Substitutions in a minibinder against a bacterial peptidase C39 domain-containing protein

Target sequence: MTPSPHLMLHIALCGALLAPHSAHALDLAGVGRVNVPVTSLKDIKFQRTLRQQYDYSCGAAALATLLSHHYQTPTPEQDVFQQMYASGDQAKIHKEGFSLLDMQRFLATRGFRADGFKLPIEKLIAEKLPAIVLITDRGFNHFVVIKGAEDGRILIGDPSTGNRVVSMERFQEIWRNKILFVIHSHKDQVAFNTPEDWRGAPRAPLGTGMHQDQLSATLPKFGPGDF

Starting minibinder sequence: SEEEENRRALRRIVEEIEEILRRLERLERQEGLTDFERKAVEKGIKDSKMLKFATQHELKKEKTDPEVVEKIARYFRQLLRFAEAIFERLE

The predicted pose of the binder on its target:
Amino acid sequence: MTPSPHLMLHIALCGALLAPHSAHALDLAGVGRVNVPVTSLKDIKFQRTLRQQYDYSCGAAALATLLSHHYQTPTPEQDVFQQMYASGDQAKIHKEGFSLLDMQRFLATRGFRADGFKLPIEKLIAEKLPAIVLITDRGFNHFVVIKGAEDGRILIGDPSTGNRVVSMERFQEIWRNKILFVIHSHKDQVAFNTPEDWRGAPRAPLGTGMHQDQLSATLPKFGPGDF
Amino acid sequence: SEEEENRRALRRIVEEIEEILRRLERLERQEGLTDFERKAVEKGIKDSKMLKFATQHELKKEKTDPEVVEKIARYFRQLLRFAEAIFERLE
């Protein structure tokens, strides 16, 4: 069954192309899987508009994900946003987005100690800790969560797209400031590299198909000057 | 005054966002949205709620910051374009 108007509905494209998973972003299509679309001018305009939408909350989303899914502390993204926005420098937040300092201050109000570290990712993996990192995609920076690592692959939680896998080589290319933002308190409740997180990710390595569907991989979060 | 104009603009922005939210939340309840369309509506709702909060926070100040007002207005124009694309497709 294909979409009758041949909509450019590619959120499912990167969901391993072939298999449904918990995100259920991938549907089988006729000859070309879900990747055989007929694109109208309206669909192209719609996709371009979605790609240009600024994601104001990227840092808040990453932090909410870290607390809720990795530290057993259910934390709605909206609550993180509102507190960090009200406590921060609004002009700077509008210009540059939330900073790691904004995140650190938020975490401190909730009793968590977190710091940024310039360490090789291999050290993080050995310590079995998740982290927030800043990656650059097509000139735009955004925060993602490192959720696990296995066999030279990094499992990241992208707040806009869900879990995805990138090769270590590709990760090193997009992780330019080399900072790991890590909660180093509450280690007795931390989750890292869980089977549940891996089951939610596309099976194909993202190093070659990393820019999966056009919506999630290409939505700008912060511009080049956001940091 | 410029302060009165800024406050009037911010109040208008809140009203416009509330209308955008009402329409997006109605679309969110529809059956038959594709995964792509559903994610777009969800993002619109999230961004609308966050911009509404930022705008209302600025209105609570005794004096608005003109730089923040200008940035809110710019982000609102982006949000409006985004929402209108959703409405054109789904309404």

The site runs from a hydrophobic patch at target Phe46 and Leu50, through a loop spanning Gln53 to Tyr56, to a helical surface bearing Glu77, Phe81, Tyr85 and His94. The 91-residue binder faces it with helices 2 and 3, and all substitutions are in the binder. Every structure and outcome here is computed, and none has been checked by experiment.

1. How does Met50 to Asn, in helix 2, compare with the starting design? Prediction: The mutant is superior by the score. Met50 lies against target Ser57, Glu77, Gln78 and Phe81, whereas Asn keeps only Phe81. The binder shifts, and its Gln78 gains contact with target Gln53 and a hydrogen bond to the Tyr54 backbone. The shorter side chain may let it settle more comfortably. Asn50 is carried forward.

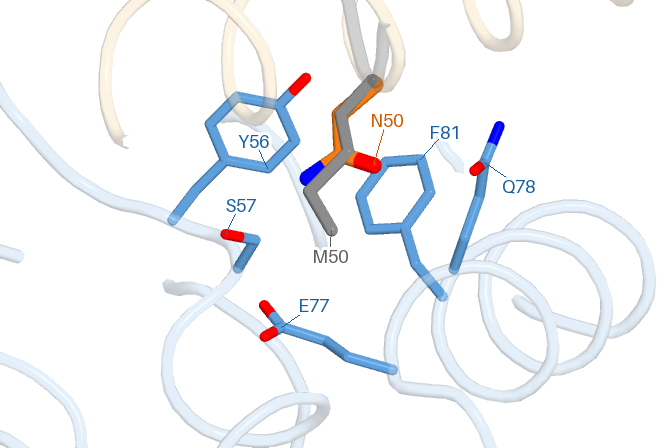
Met50 to Asn near target Glu77, Gln78 and Phe81, with the old side chain gray, the new one orange and target residues blue. These views use one predicted model apiece and draw its polar contacts as dashes; the description keeps to bonds found in a majority of the models.

2. What follows from adding Lys43 to His, Glu67 to Asp, Tyr75 to Asn and Phe82 to Trp? Prediction: Predicted affinity is higher, and all four are kept. His43 touches target Asp55 without the lysine's salt bridge. In helix 3, Asp67 still meets target Ala91, and Trp82 offers a broader ring to Leu50 and Gln53. Asn75 gives up target Tyr54 and hydrogen-bonds to the His94 side chain instead of its backbone. No single substitution can take the credit.

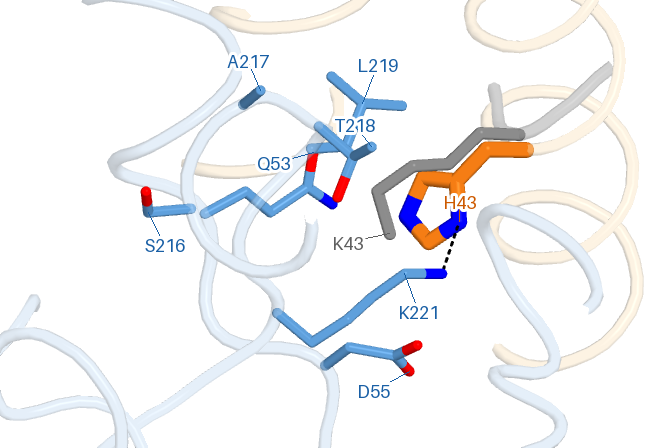
Lys43 to His beside target Gln53 and Asp55.

3. What do Asn50 to Phe and Arg81 to Glu do together? Prediction: They bring a large predicted loss. Phe50 trades a hydrogen bond to target Gln78 for contacts with Tyr56, Tyr85 and Phe98, while keeping Phe81. The pose shifts, and binder Phe36 leaves target Phe46 and Gln47. Since Arg81 in helix 3 only grazes the target, the likelier cause is the bulky ring displacing helix 2.

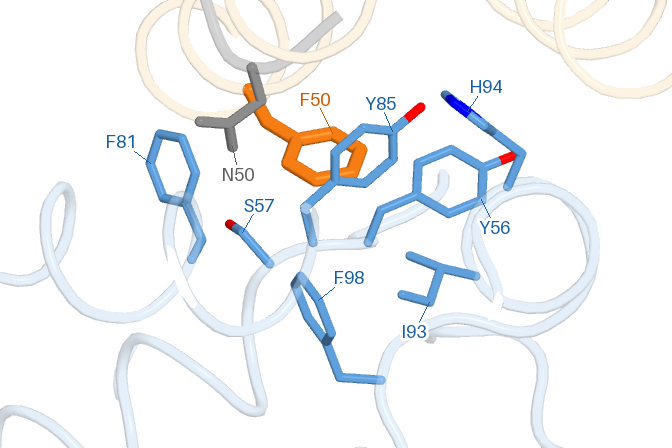
Asn50 to Phe among target Tyr56, Phe81, Tyr85 and Phe98.

4. How does a mutant with His43 to Arg, Asn50 to Phe, Thr64 to Val and Arg89 to Glu fare? Prediction: It is strongly disfavored by the calculation. No reliable placement emerges, so any explanation rests on the old contacts. Phe50 cannot make the asparagine's hydrogen bond, and Glu89 in helix 3 would turn a salt bridge with target Asp43 into repulsion. Binder Thr64, in a loop, has no stable contact to lose.

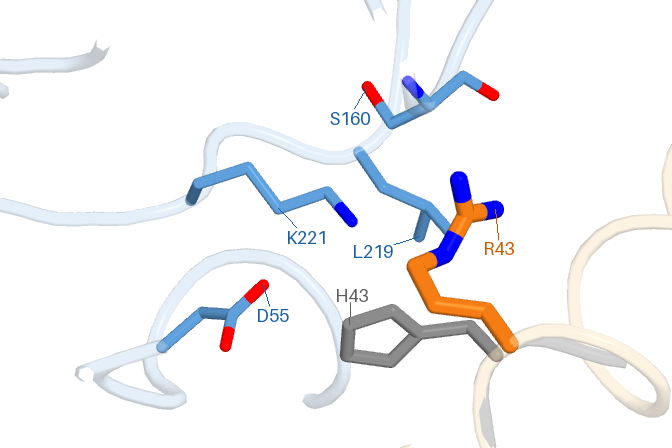
His43 to Arg, overlaid on the earlier pose, near target Asp55 and Ser160.

5. What is the effect of Phe53 to Tyr, Ala54 to Thr, Gln78 to Trp and Ile86 to Glu? Prediction: Predicted affinity is lower. The binder adopts a different pose. In helix 2, Tyr53 retains target Phe81, Gln82 and Tyr85, while Thr54 adds Phe81 and His94. In helix 3, neither Trp78 nor Glu86 holds a contact. Replacing the hydrophobic Ile86 beside target Phe46 with a charge may contribute.

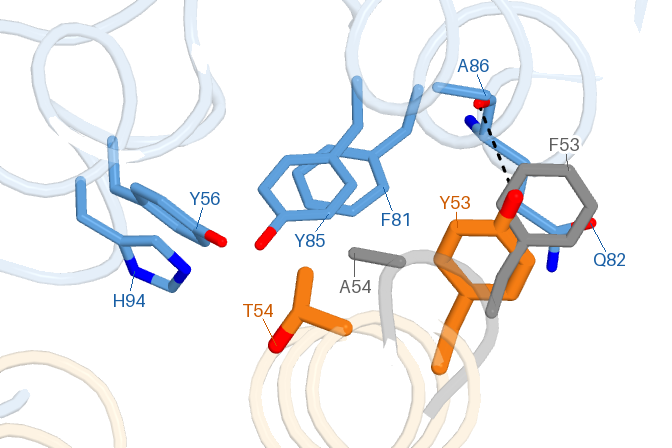
Phe53 to Tyr and Ala54 to Thr with target Phe81, Gln82, Tyr85 and His94.

6. Where do Asn75 to Asp and Trp82 to Tyr leave the design? Prediction: It is about level with the best design so far. Despite a shift, Asp75 still hydrogen-bonds to target His94, though it loses Tyr56. Tyr82 covers target Leu50 and Gln53 as Trp does, suggesting that either ring serves. Neither substitution is kept.

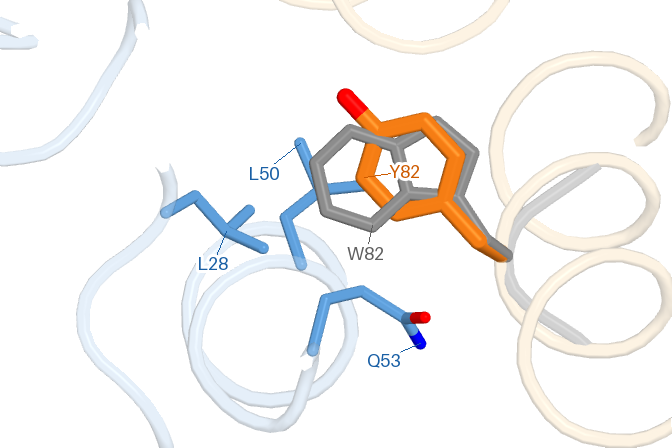
Trp82 to Tyr by target Leu50 and Gln53, with the old binder overlaid on the new pose.

7. What happens with Phe36 to Thr, His43 to Arg, Asn50 to Tyr and His57 to Gln, all in helix 2? Prediction: This mutant is far inferior by the score. It cannot be placed with confidence. It removes the rings that meet target Phe46, Gln47 and Leu50 at one end of the helix and Tyr85 and Ala86 at the other. It also shares an aromatic residue at binder position 50 with both earlier large losses, which suggests crowding.

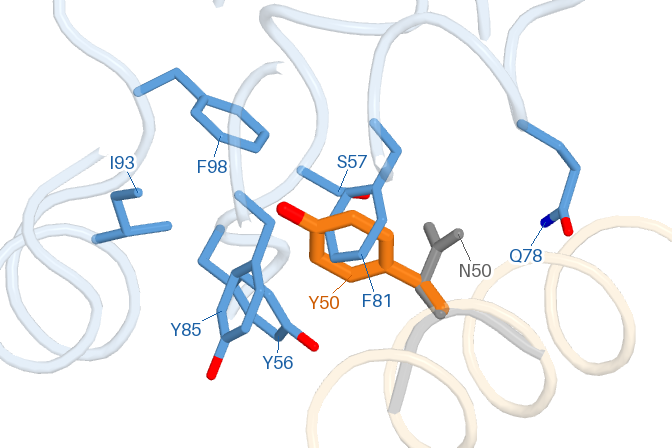
Asn50 to Tyr, overlaid on the earlier pose, among target Tyr56, Gln78, Phe81 and Tyr85.

8. What does Asn75 to Asp do alone? Prediction: Predicted affinity is essentially unchanged. The pose shifts, and Asp75 exchanges target Tyr56 for Tyr54 while preserving the hydrogen bond to His94. Asn and Asp are similar in size and both accept hydrogen bonds, which may explain the tolerance. Asn75 stays.

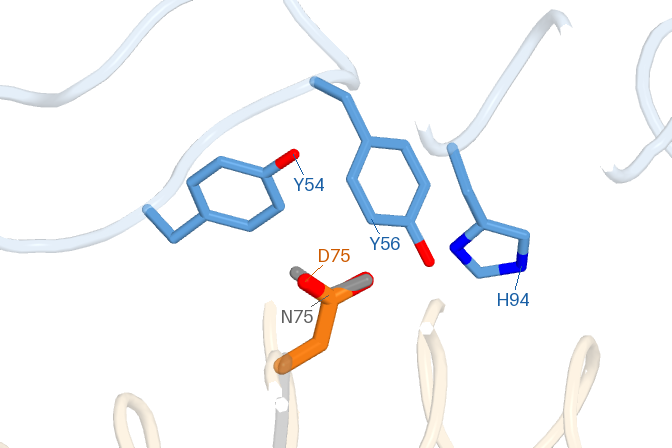
Asn75 to Asp near target Tyr54, Tyr56 and His94, with the old binder overlaid on the new pose.

9. How do His43 to Lys and Lys71 to Gly affect the design? Prediction: The result is a predicted gain, and both are carried forward. Lys43, the starting residue, restores the salt bridge with target Asp55 and touches Ser160. Gly71 in helix 3 gives up target Ala91 and Lys95 and only brushes His94. As the binder shifts, its Ala54 reaches target Phe81 and its Asn75 bonds to the His94 backbone too. Charge pairing could help, as could removing a lysine beside target Lys95, but their effects are not separated.

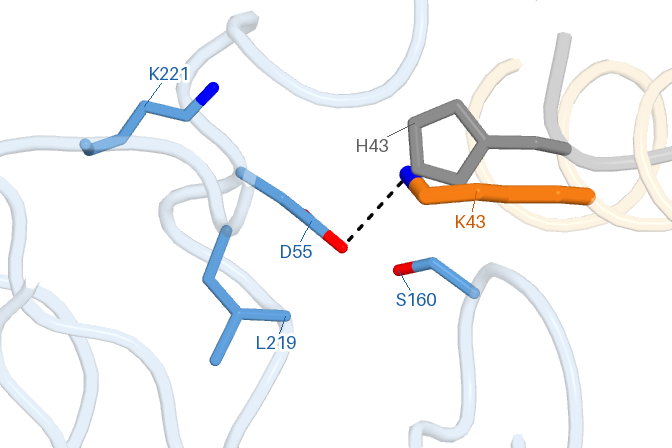
His43 to Lys beside target Asp55 and Ser160.

10. What comes of Phe36 to Gln, Lys43 to Ile, Leu51 to Lys and Asn75 to Leu? Prediction: The calculation disfavors them. Gln36 lets go of the patch around target Phe46 and Leu50, and Ile43 touches Tyr54 instead of pairing with Asp55. Lys51 in helix 2 only skims target Tyr56, where Leu sits firmly. Leu75 loses the hydrogen bonds to target His94, although binder Arg74 gains one. Both hydrophobic and polar matches appear to suffer.

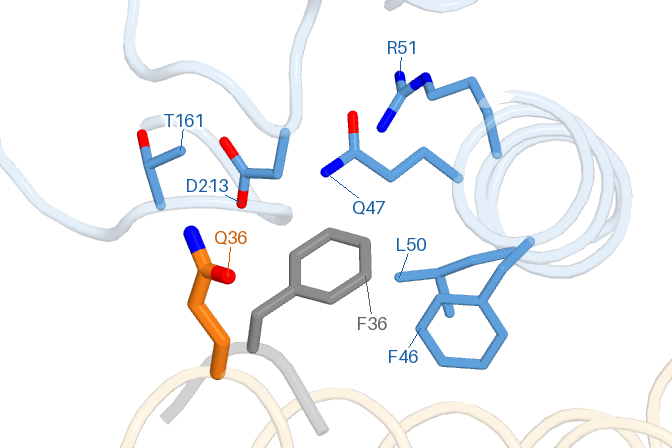
Phe36 to Gln with target Phe46, Gln47, Leu50, Arg51 and Thr161.

11. How does the combination of Lys49 to Tyr, Leu51 to Ile, Lys61 to Leu and Ala85 to Val rank? Prediction: It is inferior by the score. Tyr49 and Ile51 keep their respective target partners, Gln78 and Tyr56, and Val85 in helix 3 sits more fully against Phe46, Thr49 and Leu50. However, Leu61 in the loop cannot hydrogen-bond to target Gln90, and binder Asn75 loses its bond to the His94 backbone. These losses may outweigh the added packing.

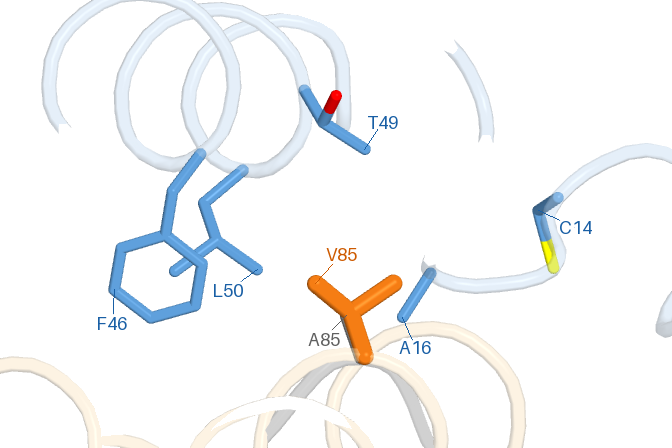
Ala85 to Val near target Phe46, Thr49 and Leu50, with the old binder overlaid on the new pose.

12. What results from Phe36 to Asp, Lys39 to Thr, Asn50 to Val and Phe53 to Leu? Prediction: These helix 2 substitutions give a predicted loss. Asp36 leaves the hydrophobic patch, and Thr39 loses target Gly162. Val50 keeps target Phe81 but lacks the hydrogen bond that Asn now makes to Glu77. Leu53 meets target Gln78 instead of Phe81, Gln82 and Tyr85. Removing two aromatic anchors is a plausible cause, though neither is tested alone.

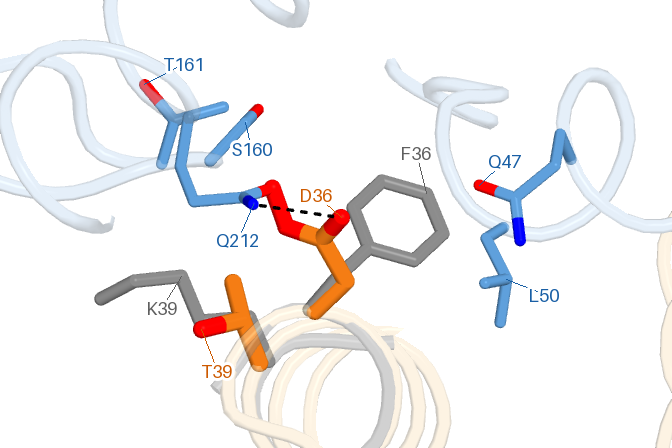
Phe36 to Asp and Lys39 to Thr near target Gln47, Leu50 and Thr161, with the old binder overlaid on the new pose.

13. What about Ala40 to Arg with Trp82 to Tyr? Prediction: The calculation has no clear preference. Ala40 in helix 2 scarcely reaches target Leu50, whereas Arg lies along it and hydrogen-bonds to the Ser160 backbone. Tyr82 keeps its packing, but its backbone no longer bonds to target Gln53. The effects may cancel or may both be small, and neither substitution is kept.

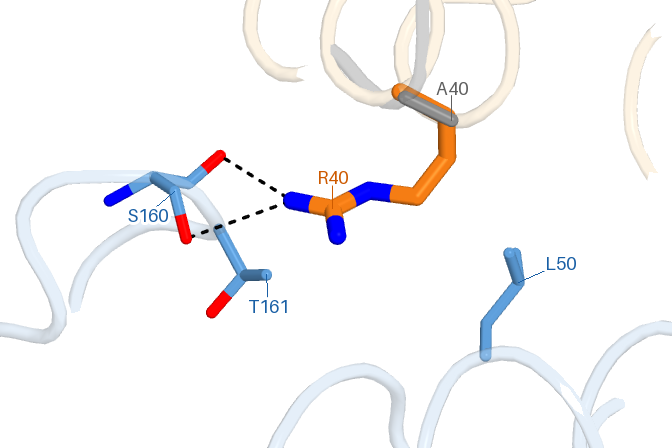
Ala40 to Arg near target Leu50, Ser160 and Thr161, with the old binder overlaid on the new pose.

14. How does Arg89 to His, near the end of helix 3, compare? Prediction: It roughly ties with the best design so far. The salt bridge to target Asp43 becomes a hydrogen bond, contact with Phe46 persists, and Lys42 becomes a new partner. These contacts seem to compensate for the lost charge pair. Arg89 remains.

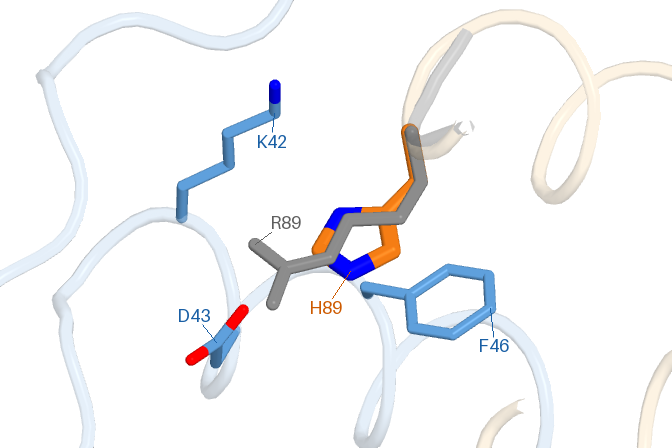
Arg89 to His by target Lys42, Asp43 and Phe46, with the old binder overlaid on the new pose.

15. What is expected of Arg74 to Leu, in helix 3? Prediction: There is no appreciable predicted gain or loss. Arg74 only grazes target Lys95, and Leu is similarly marginal at His94. The position probably contributes little in either form, and Arg is retained.

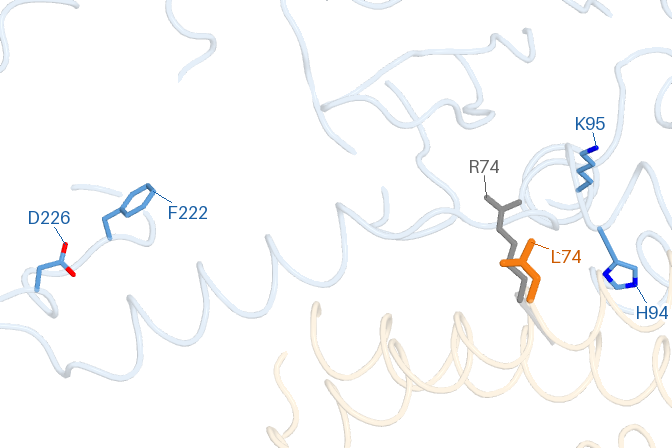
Arg74 to Leu near target His94 and Lys95.

16. What does Leu51 to Met, in helix 2, do? Prediction: Modelled affinity stays about the same. Both hydrophobic side chains rest on target Tyr56. Elsewhere, binder Lys46 loses its salt bridge with target Glu77, and binder Glu37 approaches the like-charged target Asp43. The contacts do not explain why this carries no evident cost. Leu51 stays.

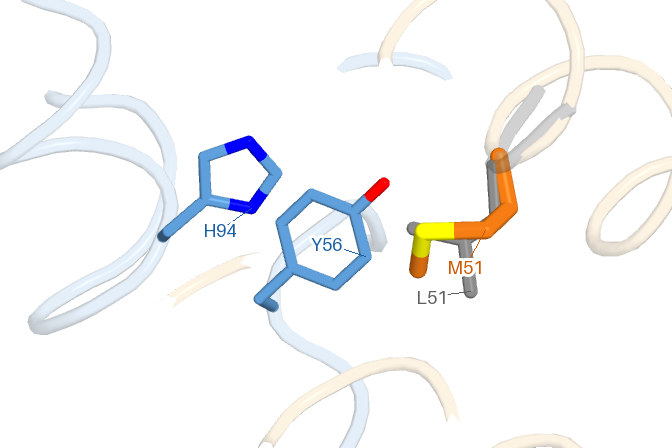
Leu51 to Met beside target Tyr56 and His94.

The best design overall is mutant 9, which is far superior to the start by the score. It carries Met50 to Asn, Glu67 to Asp, Lys71 to Gly, Tyr75 to Asn and Phe82 to Trp, and its interface is predicted with confidence.

Final sequence: SEEEENRRALRRIVEEIEEILRRLERLERQEGLTDFERKAVEKGIKDSKNLKFATQHELKKEKTDPDVVEGIARNFRQLLRWAEAIFERLE

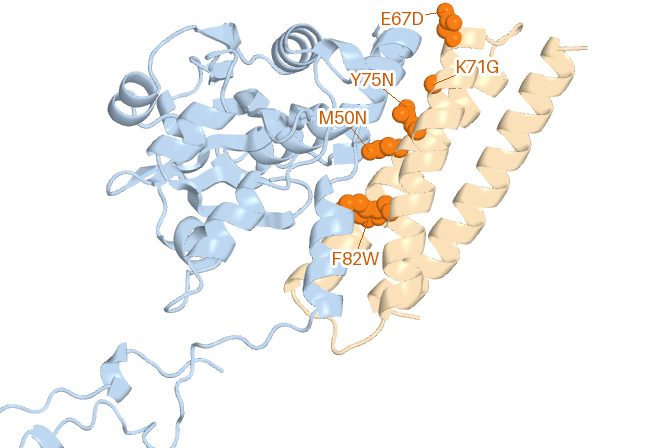
The whole final complex, with the target pale blue, the binder pale orange and side chains that differ from the start as orange spheres.

Against this target, the predictions favor aromatic anchors with polar contacts between them. Binder Phe36 covers target Phe46 and Leu50, Phe53 rests on target Phe81 and Tyr85, and Trp or Tyr at position 82 meets target Leu50 and Gln53. Leu or Met at position 51 suits target Tyr56. At position 50, a small polar Asn is preferred to Met, the only predicted gain traced to a single substitution.

Among polar contacts, the favored design pairs Lys43 with target Asp55 and Lys61 with target Gln90. Position 75 takes Asn or Asp to hydrogen-bond with target His94, and position 89 takes Arg or His beside target Asp43.

The predictions argue most strongly against an aromatic ring at binder position 50. They also disfavor mutants with a polar or charged residue at 36, Glu at 86 or 89, or aliphatic replacements at 43, 61 or 75. These warnings all come from combined substitutions, so the share of each remains an inference.